Biochemist: One phenylalanine catches my eye in this site, a large aromatic ring on a target helix, with alanines and valines nearby. The target is TrbI, a protein of the type-F conjugative transfer system from Pseudomonadota, and the design is a 71-residue minibinder.

Target sequence: MTARDWMFILLANSVLTLGAVGLYHYLSIDRQIRIGVVDLASVYREKEQQFSKLVANGNATDDDRKKAVAAAQDFAKTLPAALASLSNECGCVVLLGNAVASRTAQVQDLTPLLRAKVGM

Starting binder: QSFMFVIMKKLTEILAKKGSKKLRRRIKPLIRRAFDVDYEQFTGAQDEEQQQQVEQLEKELEELEEEIERE

Modelled complex:
């Protein structure tokens, strides 16, 4: 094998390596981890206030109370599904508000979207 | 089933038997406590104090049911 053959092999290998690294880097730029934050405590507090008003109202009928219990069950069933749906829709890791030490440009607030999904 | 749902169902059954103003005022803070407990269970942030609150809440519900049966 001549020196030209070794140069050609090294050049071709270098081009393939740089091409593969460049392609990987290009594809990876749009895959940065994004974080969504949800204030779940506020959602719970708002739901509690809603149900307390419905149940403890002096004018509430038995039908009104049965609807409140059904809504509480619906909230318990839909909340995990709504949180999973948020992750899929934003393409992000969803954190509860108490798990994030700081809010940066990479962190988005998903609380309004969660409220919409659980019927608030 | 979630803790909040179980407590809400029991409280509405109690109110269906006797829906006095005194009872509704006693139930309102129980609803708040049940939701607080449910939040802690859902997030996995339970501690020894939260377990005591669950036991206290269950005891208070039993006391309410007994009071209603006596009336």

How do they meet?

Structural biologist: That ring is the target's Phe51. The binder's first helix lies against it and against the target's Val55, Val69 and Ala72. Its second helix runs from the target's Ala56 past Phe51 and Tyr44 to Leu40 and Leu83. All the structures and outcomes here are computed, with a structure prediction model's score deciding each comparison in place of an experiment.

Biochemist: Trial 1 makes the replacements M4K, R24A and F35N. What happens?

Structural biologist: They are predicted to destabilize the complex greatly. The model finds no reliable placement for the binder. Originally, its Met4 rests on the target's Ala72 and Phe75, Arg24 hydrogen-bonds to the target's Ala56 backbone, and Phe35 covers the target's Lys47, Glu48 and Phe51. Any of these losses could be responsible.

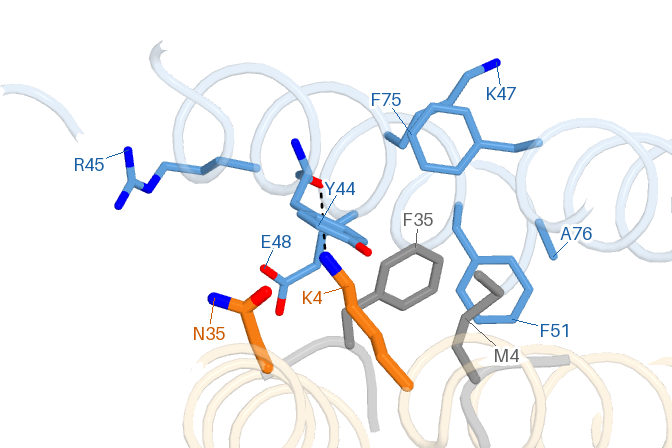
M4K and F35N near the target's Lys47, Glu48, Phe51 and Phe75, with old side chains gray, new ones orange and target residues blue. Only one of the repeated predictions is pictured each time, with dashes for its possible hydrogen bonds; the discussion ignores those that don't recur across predictions.

Biochemist: What about M4Y, R24V and I31N in trial 2?

Structural biologist: That variant is predicted to bind much worse. The binder's Tyr4 trades the target's Phe75 for Phe51, and Val24 touches the target's Ala56 without the hydrogen bond. The binder's Ile31 sits against the target's Ser52 and Val55, whereas polar Asn31 only grazes the surface, probably leaving it poorly covered.

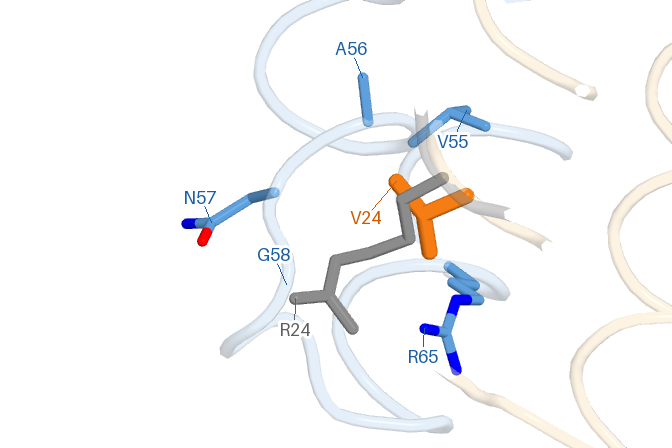
R24V beside the target's Val55, Ala56 and Gly58.

Biochemist: Trial 3 combines F5N, A16E and R24I.

Structural biologist: It is inferior by the score. In the first helix, Phe5 lies on the target's Val69 and Gln73, while Asn5 hardly reaches Gln73. Binder position 16 is marginal with either side chain, and Ile24 cannot donate arginine's hydrogen bond. The lost ring and the lost bond are both plausible causes.

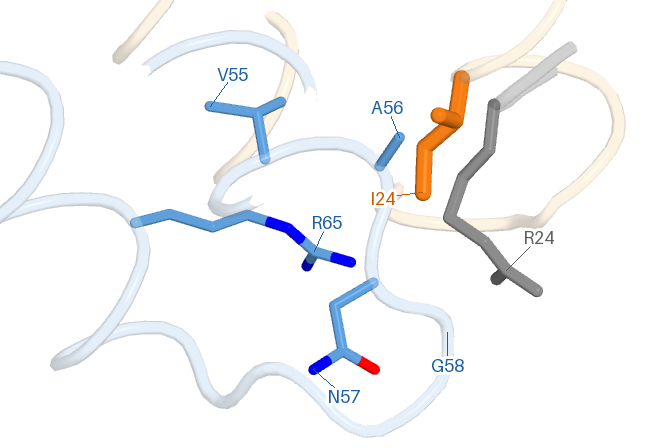
R24I beside the target's Val55, Ala56 and Gly58.

Biochemist: And K28R alone, in trial 4?

Structural biologist: Predicted binding is about the same. In the second helix, Lys28 brushes the target's Ser52, while Arg28 rests on the target's Ala56. The charge is conserved, the new contact brings no evident benefit, and lysine stays.

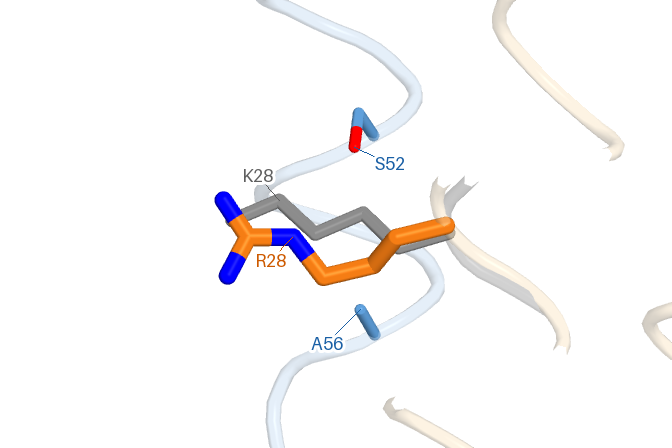
K28R with the target's Ser52 and Ala56.

Biochemist: Trial 5 has F5V, R32K and F42D.

Structural biologist: These are predicted to weaken binding. The binder's Phe42 fits among the target's Leu40, Leu79, Pro80 and Leu83, a greasy patch ill suited to a charge. Asp42 instead hydrogen-bonds to the target's Tyr44, and the binder's Asp38 loses its own bond there. Meanwhile Val5 exchanges the target's Val69 for Ala72, and Lys32 keeps the contact with the target's Glu48.

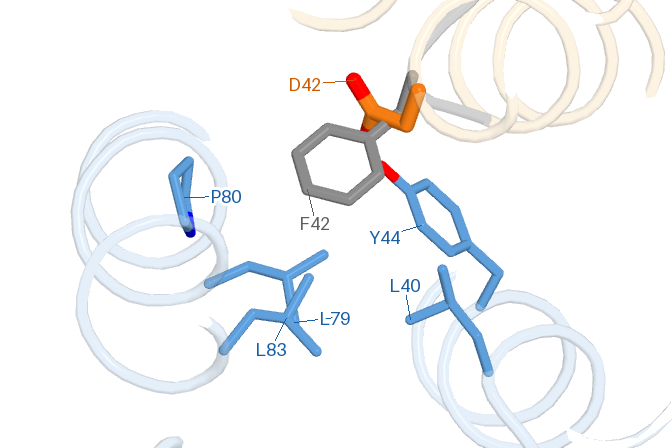
F42D among the target's Leu40, Tyr44, Leu79, Pro80 and Leu83.

Biochemist: What does K59Q do in trial 6?

Structural biologist: It leaves the score essentially unchanged. This position is on the binder's third helix, where neither lysine nor glutamine makes a lasting contact with the target. It is not carried forward.

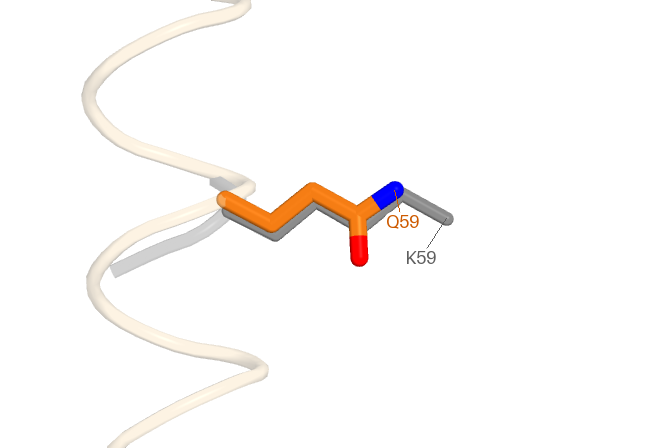
K59Q, with no target residue close enough to be drawn.

Biochemist: Trial 7 brings M4A, M8F and R24I.

Structural biologist: The design is predicted to bind worse. The binder's Ala4 is too short to stay in touch with the target, Phe8 meets the target's Ala72 where Met8 meets Phe51, and Ile24 again lacks the hydrogen bond. The binder's Phe5 and Thr12 also lose the target's Val69, suggesting a less snug first helix.

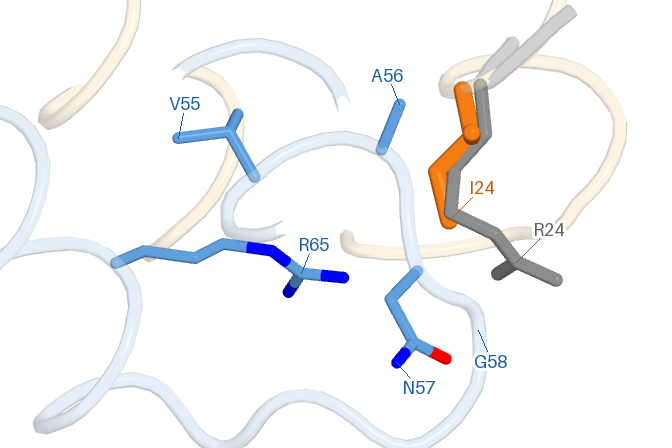
R24I near the target's Ala56, Asn57 and Gly58.

Biochemist: How do T12I, L15F and R24A fare in trial 8?

Structural biologist: They are far inferior by the score. The binder's Thr12 and Leu15 both touch the target's Val55. Ile12 and Phe15 give that up while keeping the target's Arg65, and Ala24 makes no hydrogen bond. Extra hydrophobic bulk apparently does not compensate, though the three effects cannot be separated.

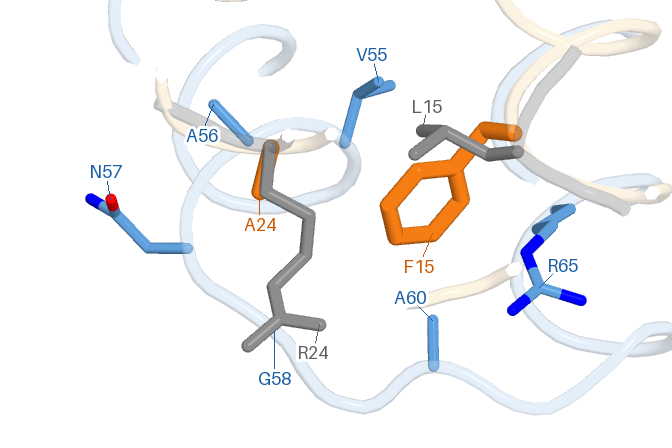
R24A and L15F around the target's Val55, Ala56 and Arg65.

Biochemist: Trial 9 is M4Q, F35I and Y39D.

Structural biologist: That set is predicted to destabilize the complex severely, and no dependable binding arrangement emerges. It removes both Phe35 and Tyr39 from the second helix, the latter normally lying on the target's Leu40, Ala41 and Tyr44. Losing two broad rings while making binder position 4 polar probably sacrifices too much nonpolar contact.

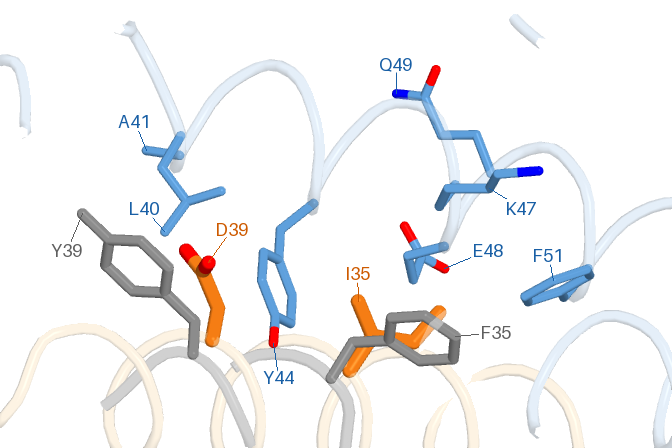
F35I and Y39D, laid onto the earlier design's pose, near the target's Leu40, Tyr44, Glu48 and Phe51.

Biochemist: And T43L in trial 10?

Structural biologist: It is predicted to bind about equally well. Like threonine, the binder's Leu43 only skims the target's Leu40 and Leu96, so the greasier side chain seems to bury little more. The starting sequence remains the best design so far.

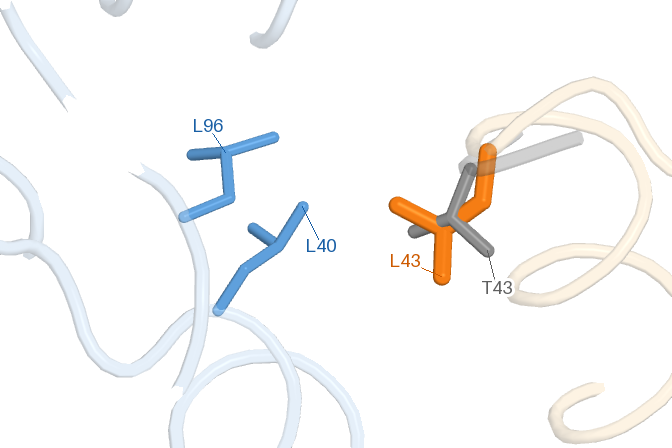
T43L with the target's Leu40 and Leu96.

Biochemist: Trial 11 swaps one isomer for another, L15I.

Structural biologist: This is predicted to weaken binding. Both side chains touch the target's Val55 and Arg65, so the local contacts do not explain it. Elsewhere, the binder's Met4 loses the target's Phe75 and Ile31 gains the target's Phe51, but those shifts also occur harmlessly with T43L. Isoleucine's branching near the backbone may suit this helix less well.

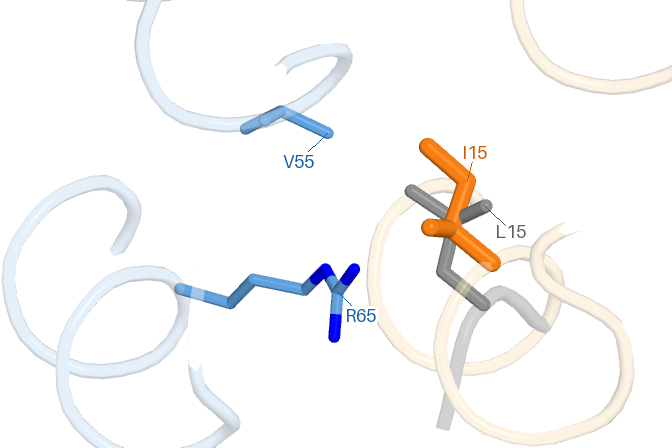
L15I with the target's Val55 and Arg65.

Biochemist: What about I31R in trial 12?

Structural biologist: By itself it is predicted to destabilize the complex drastically, leaving the model unsure where the binder sits. The binder's Ile31 nestles against the target's Ser52 and Val55. A long, charged arginine is probably hard to bury there, and the trial with Asn31 is consistent with a need for nonpolar contact.

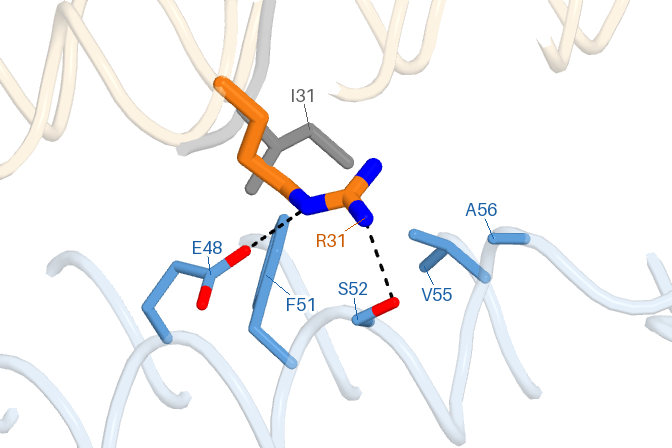
I31R among the target's Phe51, Ser52 and Val55.

Biochemist: Trial 13 puts together S2A, R24Q and F35G.

Structural biologist: It is predicted to bind far worse, again without a trustworthy placement. The binder's Ser2 has little contact with the target's Ala76 to lose. However, Gln24 shortens arginine's reach, and Gly35 both removes the ring beside the target's Phe51 and tends to loosen a helix. The binder's Phe35 is a likely culprit, though its replacement is not isolated.

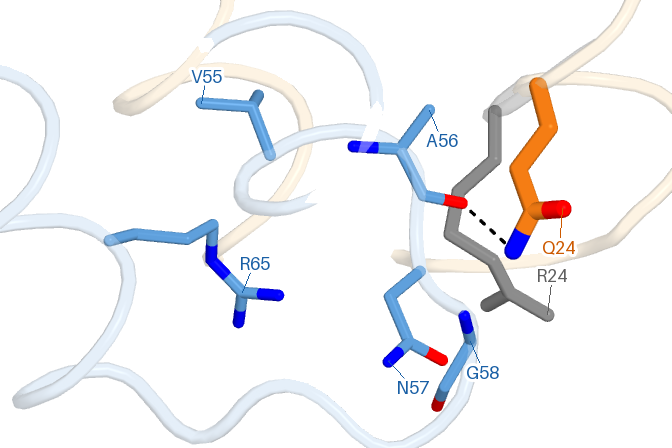
R24Q near the target's Val55, Ala56 and Gly58.

Biochemist: And T12M in trial 14?

Structural biologist: It is predicted to strengthen binding, and becomes the best design so far. The binder's Met12 keeps the target's Arg65 and Val69 but leaves Val55. Its neighbors Phe5 and Met8 gain the target's Ala72, and Arg24 moves its hydrogen bond from the target's Ala56 backbone to that of Val55. Flexible, helix-friendly methionine may let the first helix settle better than branched threonine does.

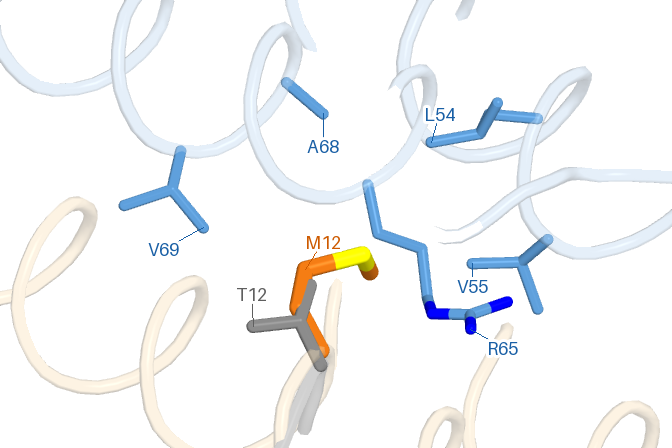
T12M among the target's Val55, Arg65, Ala68 and Val69.

Biochemist: With Met12 in the binder, trial 15 adds F5L, L15V and R32A.

Structural biologist: The result is markedly inferior by the score. The binder's Leu5 loses the target's Val69, Val15 touches the target's Arg65 instead of Val55, and Ala32 scarcely reaches the target's Glu48. Arg24 also loses its bond to the target's backbone. All three side chains shrink, which probably loosens the fit along both helices.

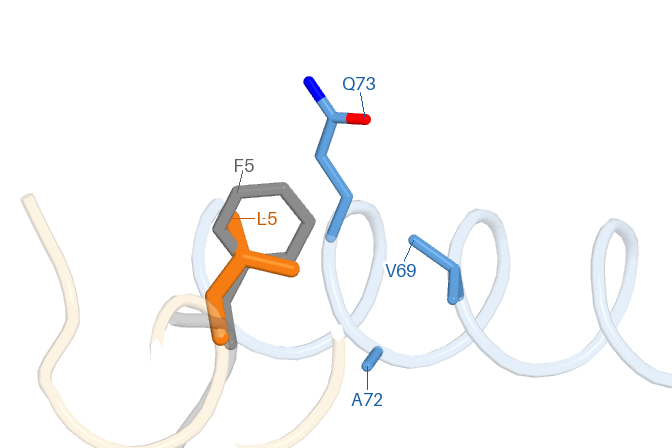
F5L with the target's Val69, Ala72 and Gln73.

Biochemist: Trial 16 tries M8Y, F42M and T43I.

Structural biologist: Together they are predicted to stabilize the complex, giving a new best design so far. The binder's Tyr8 keeps methionine's contacts with the target's Phe51 and Ala72, adds Ala68 and Val69, and hydrogen-bonds to the Phe51 backbone, which the earlier Phe8 has no hydroxyl to do. Met42 retains the target's Leu40 and Leu83 but loses Leu79 and Pro80, while Ile43 now rests on the target's Leu96. Tyrosine is an attractive explanation, but the credit belongs to the set.

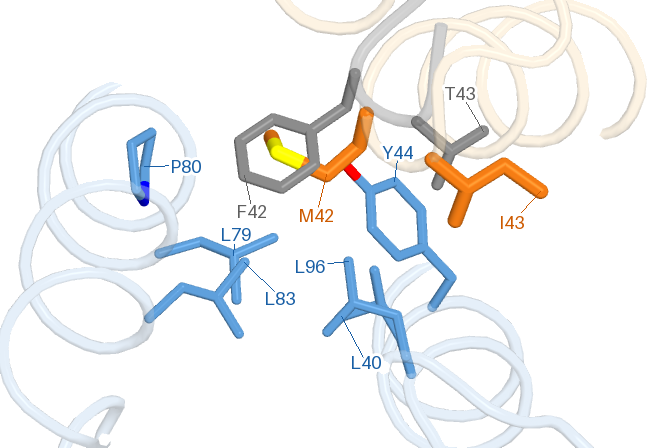
F42M and T43I near the target's Leu40, Leu83 and Leu96.

Biochemist: On that background, trial 17 makes F5P, R24Y and I27Q.

Structural biologist: These are predicted to weaken binding sharply. The binder's Pro5 makes no persistent target contact and may distort the first helix. Tyr24 lies along the target's Ala56, Asn57 and Gly58 without arginine's bond, and Gln27 swaps packing on the target's Val55 for a hydrogen bond to Arg65. The binder shifts, and its Tyr8 moves from the target's Phe51 backbone to that of Ala72.

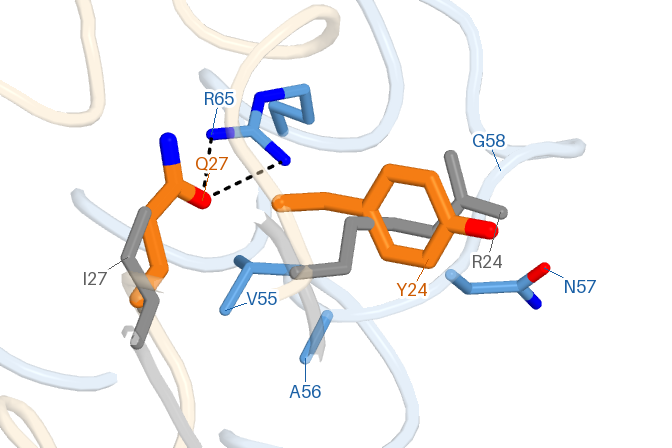
R24Y and I27Q near the target's Val55, Ala56, Gly58 and Arg65.

Biochemist: What of F5S, R24Y and M42L in trial 18?

Structural biologist: This variant is predicted to bind much worse than the best design so far. The binder's Ser5 only brushes the target's Gln73, Tyr24 again lacks the hydrogen bond, and Leu42 keeps the target's Leu40 while exchanging Leu83 for Tyr44 and Leu79. The binder shifts here too, and Tyr8 loses its bond to the target's Phe51. Both shifted variants lack Phe5 and Arg24, which may hold the binder in register.

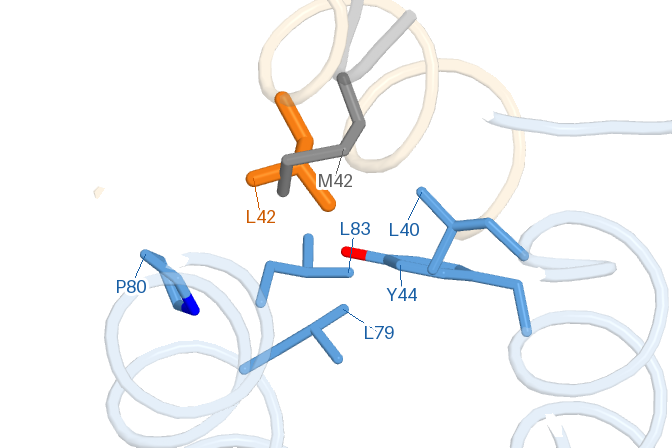
M42L among the target's Leu40, Tyr44, Leu79 and Leu83.

Biochemist: Which design is best overall?

Structural biologist: The one from trial 16, carrying M8Y, T12M, F42M and T43I. It is predicted to bind far better than the start, and its interface is modelled with confidence.

Final binder: QSFMFVIYKKLMEILAKKGSKKLRRRIKPLIRRAFDVDYEQMIGAQDEEQQQQVEQLEKELEELEEEIERE

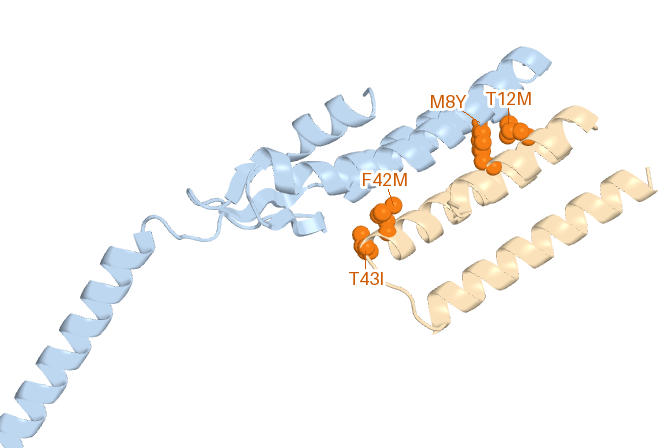
The whole final complex, with the target pale blue, the binder pale orange and side chains that differ from the start as orange spheres.

Biochemist: So what does this target want from a binder?

Structural biologist: The predictions favor broad nonpolar contact from two helices, fixed by a few hydrogen bonds. On the binder's first helix, that means Met4 against the target's Phe75, Phe5 over its Val69 and Ala72, Tyr8 bonding to its Phe51 backbone, Met12 on its Val69 and Leu15 on its Val55.

On the second helix, they favor Arg24 reaching the target's backbone at Val55, nonpolar Ile27 and Ile31 against that valine, Phe35 beside the target's Phe51, and Asp38 and Tyr39 at its Tyr44. Hydrophobic side chains at binder positions 42 and 43 suit the target's Leu40, Leu83 and Leu96.

The predictions disfavor arginine at binder position 31 and isoleucine at 15, each tested alone. They also argue against giving up the binder's Phe5, Arg24 or Phe35, or putting aspartate at 39 or 42, although that evidence comes only from combined replacements.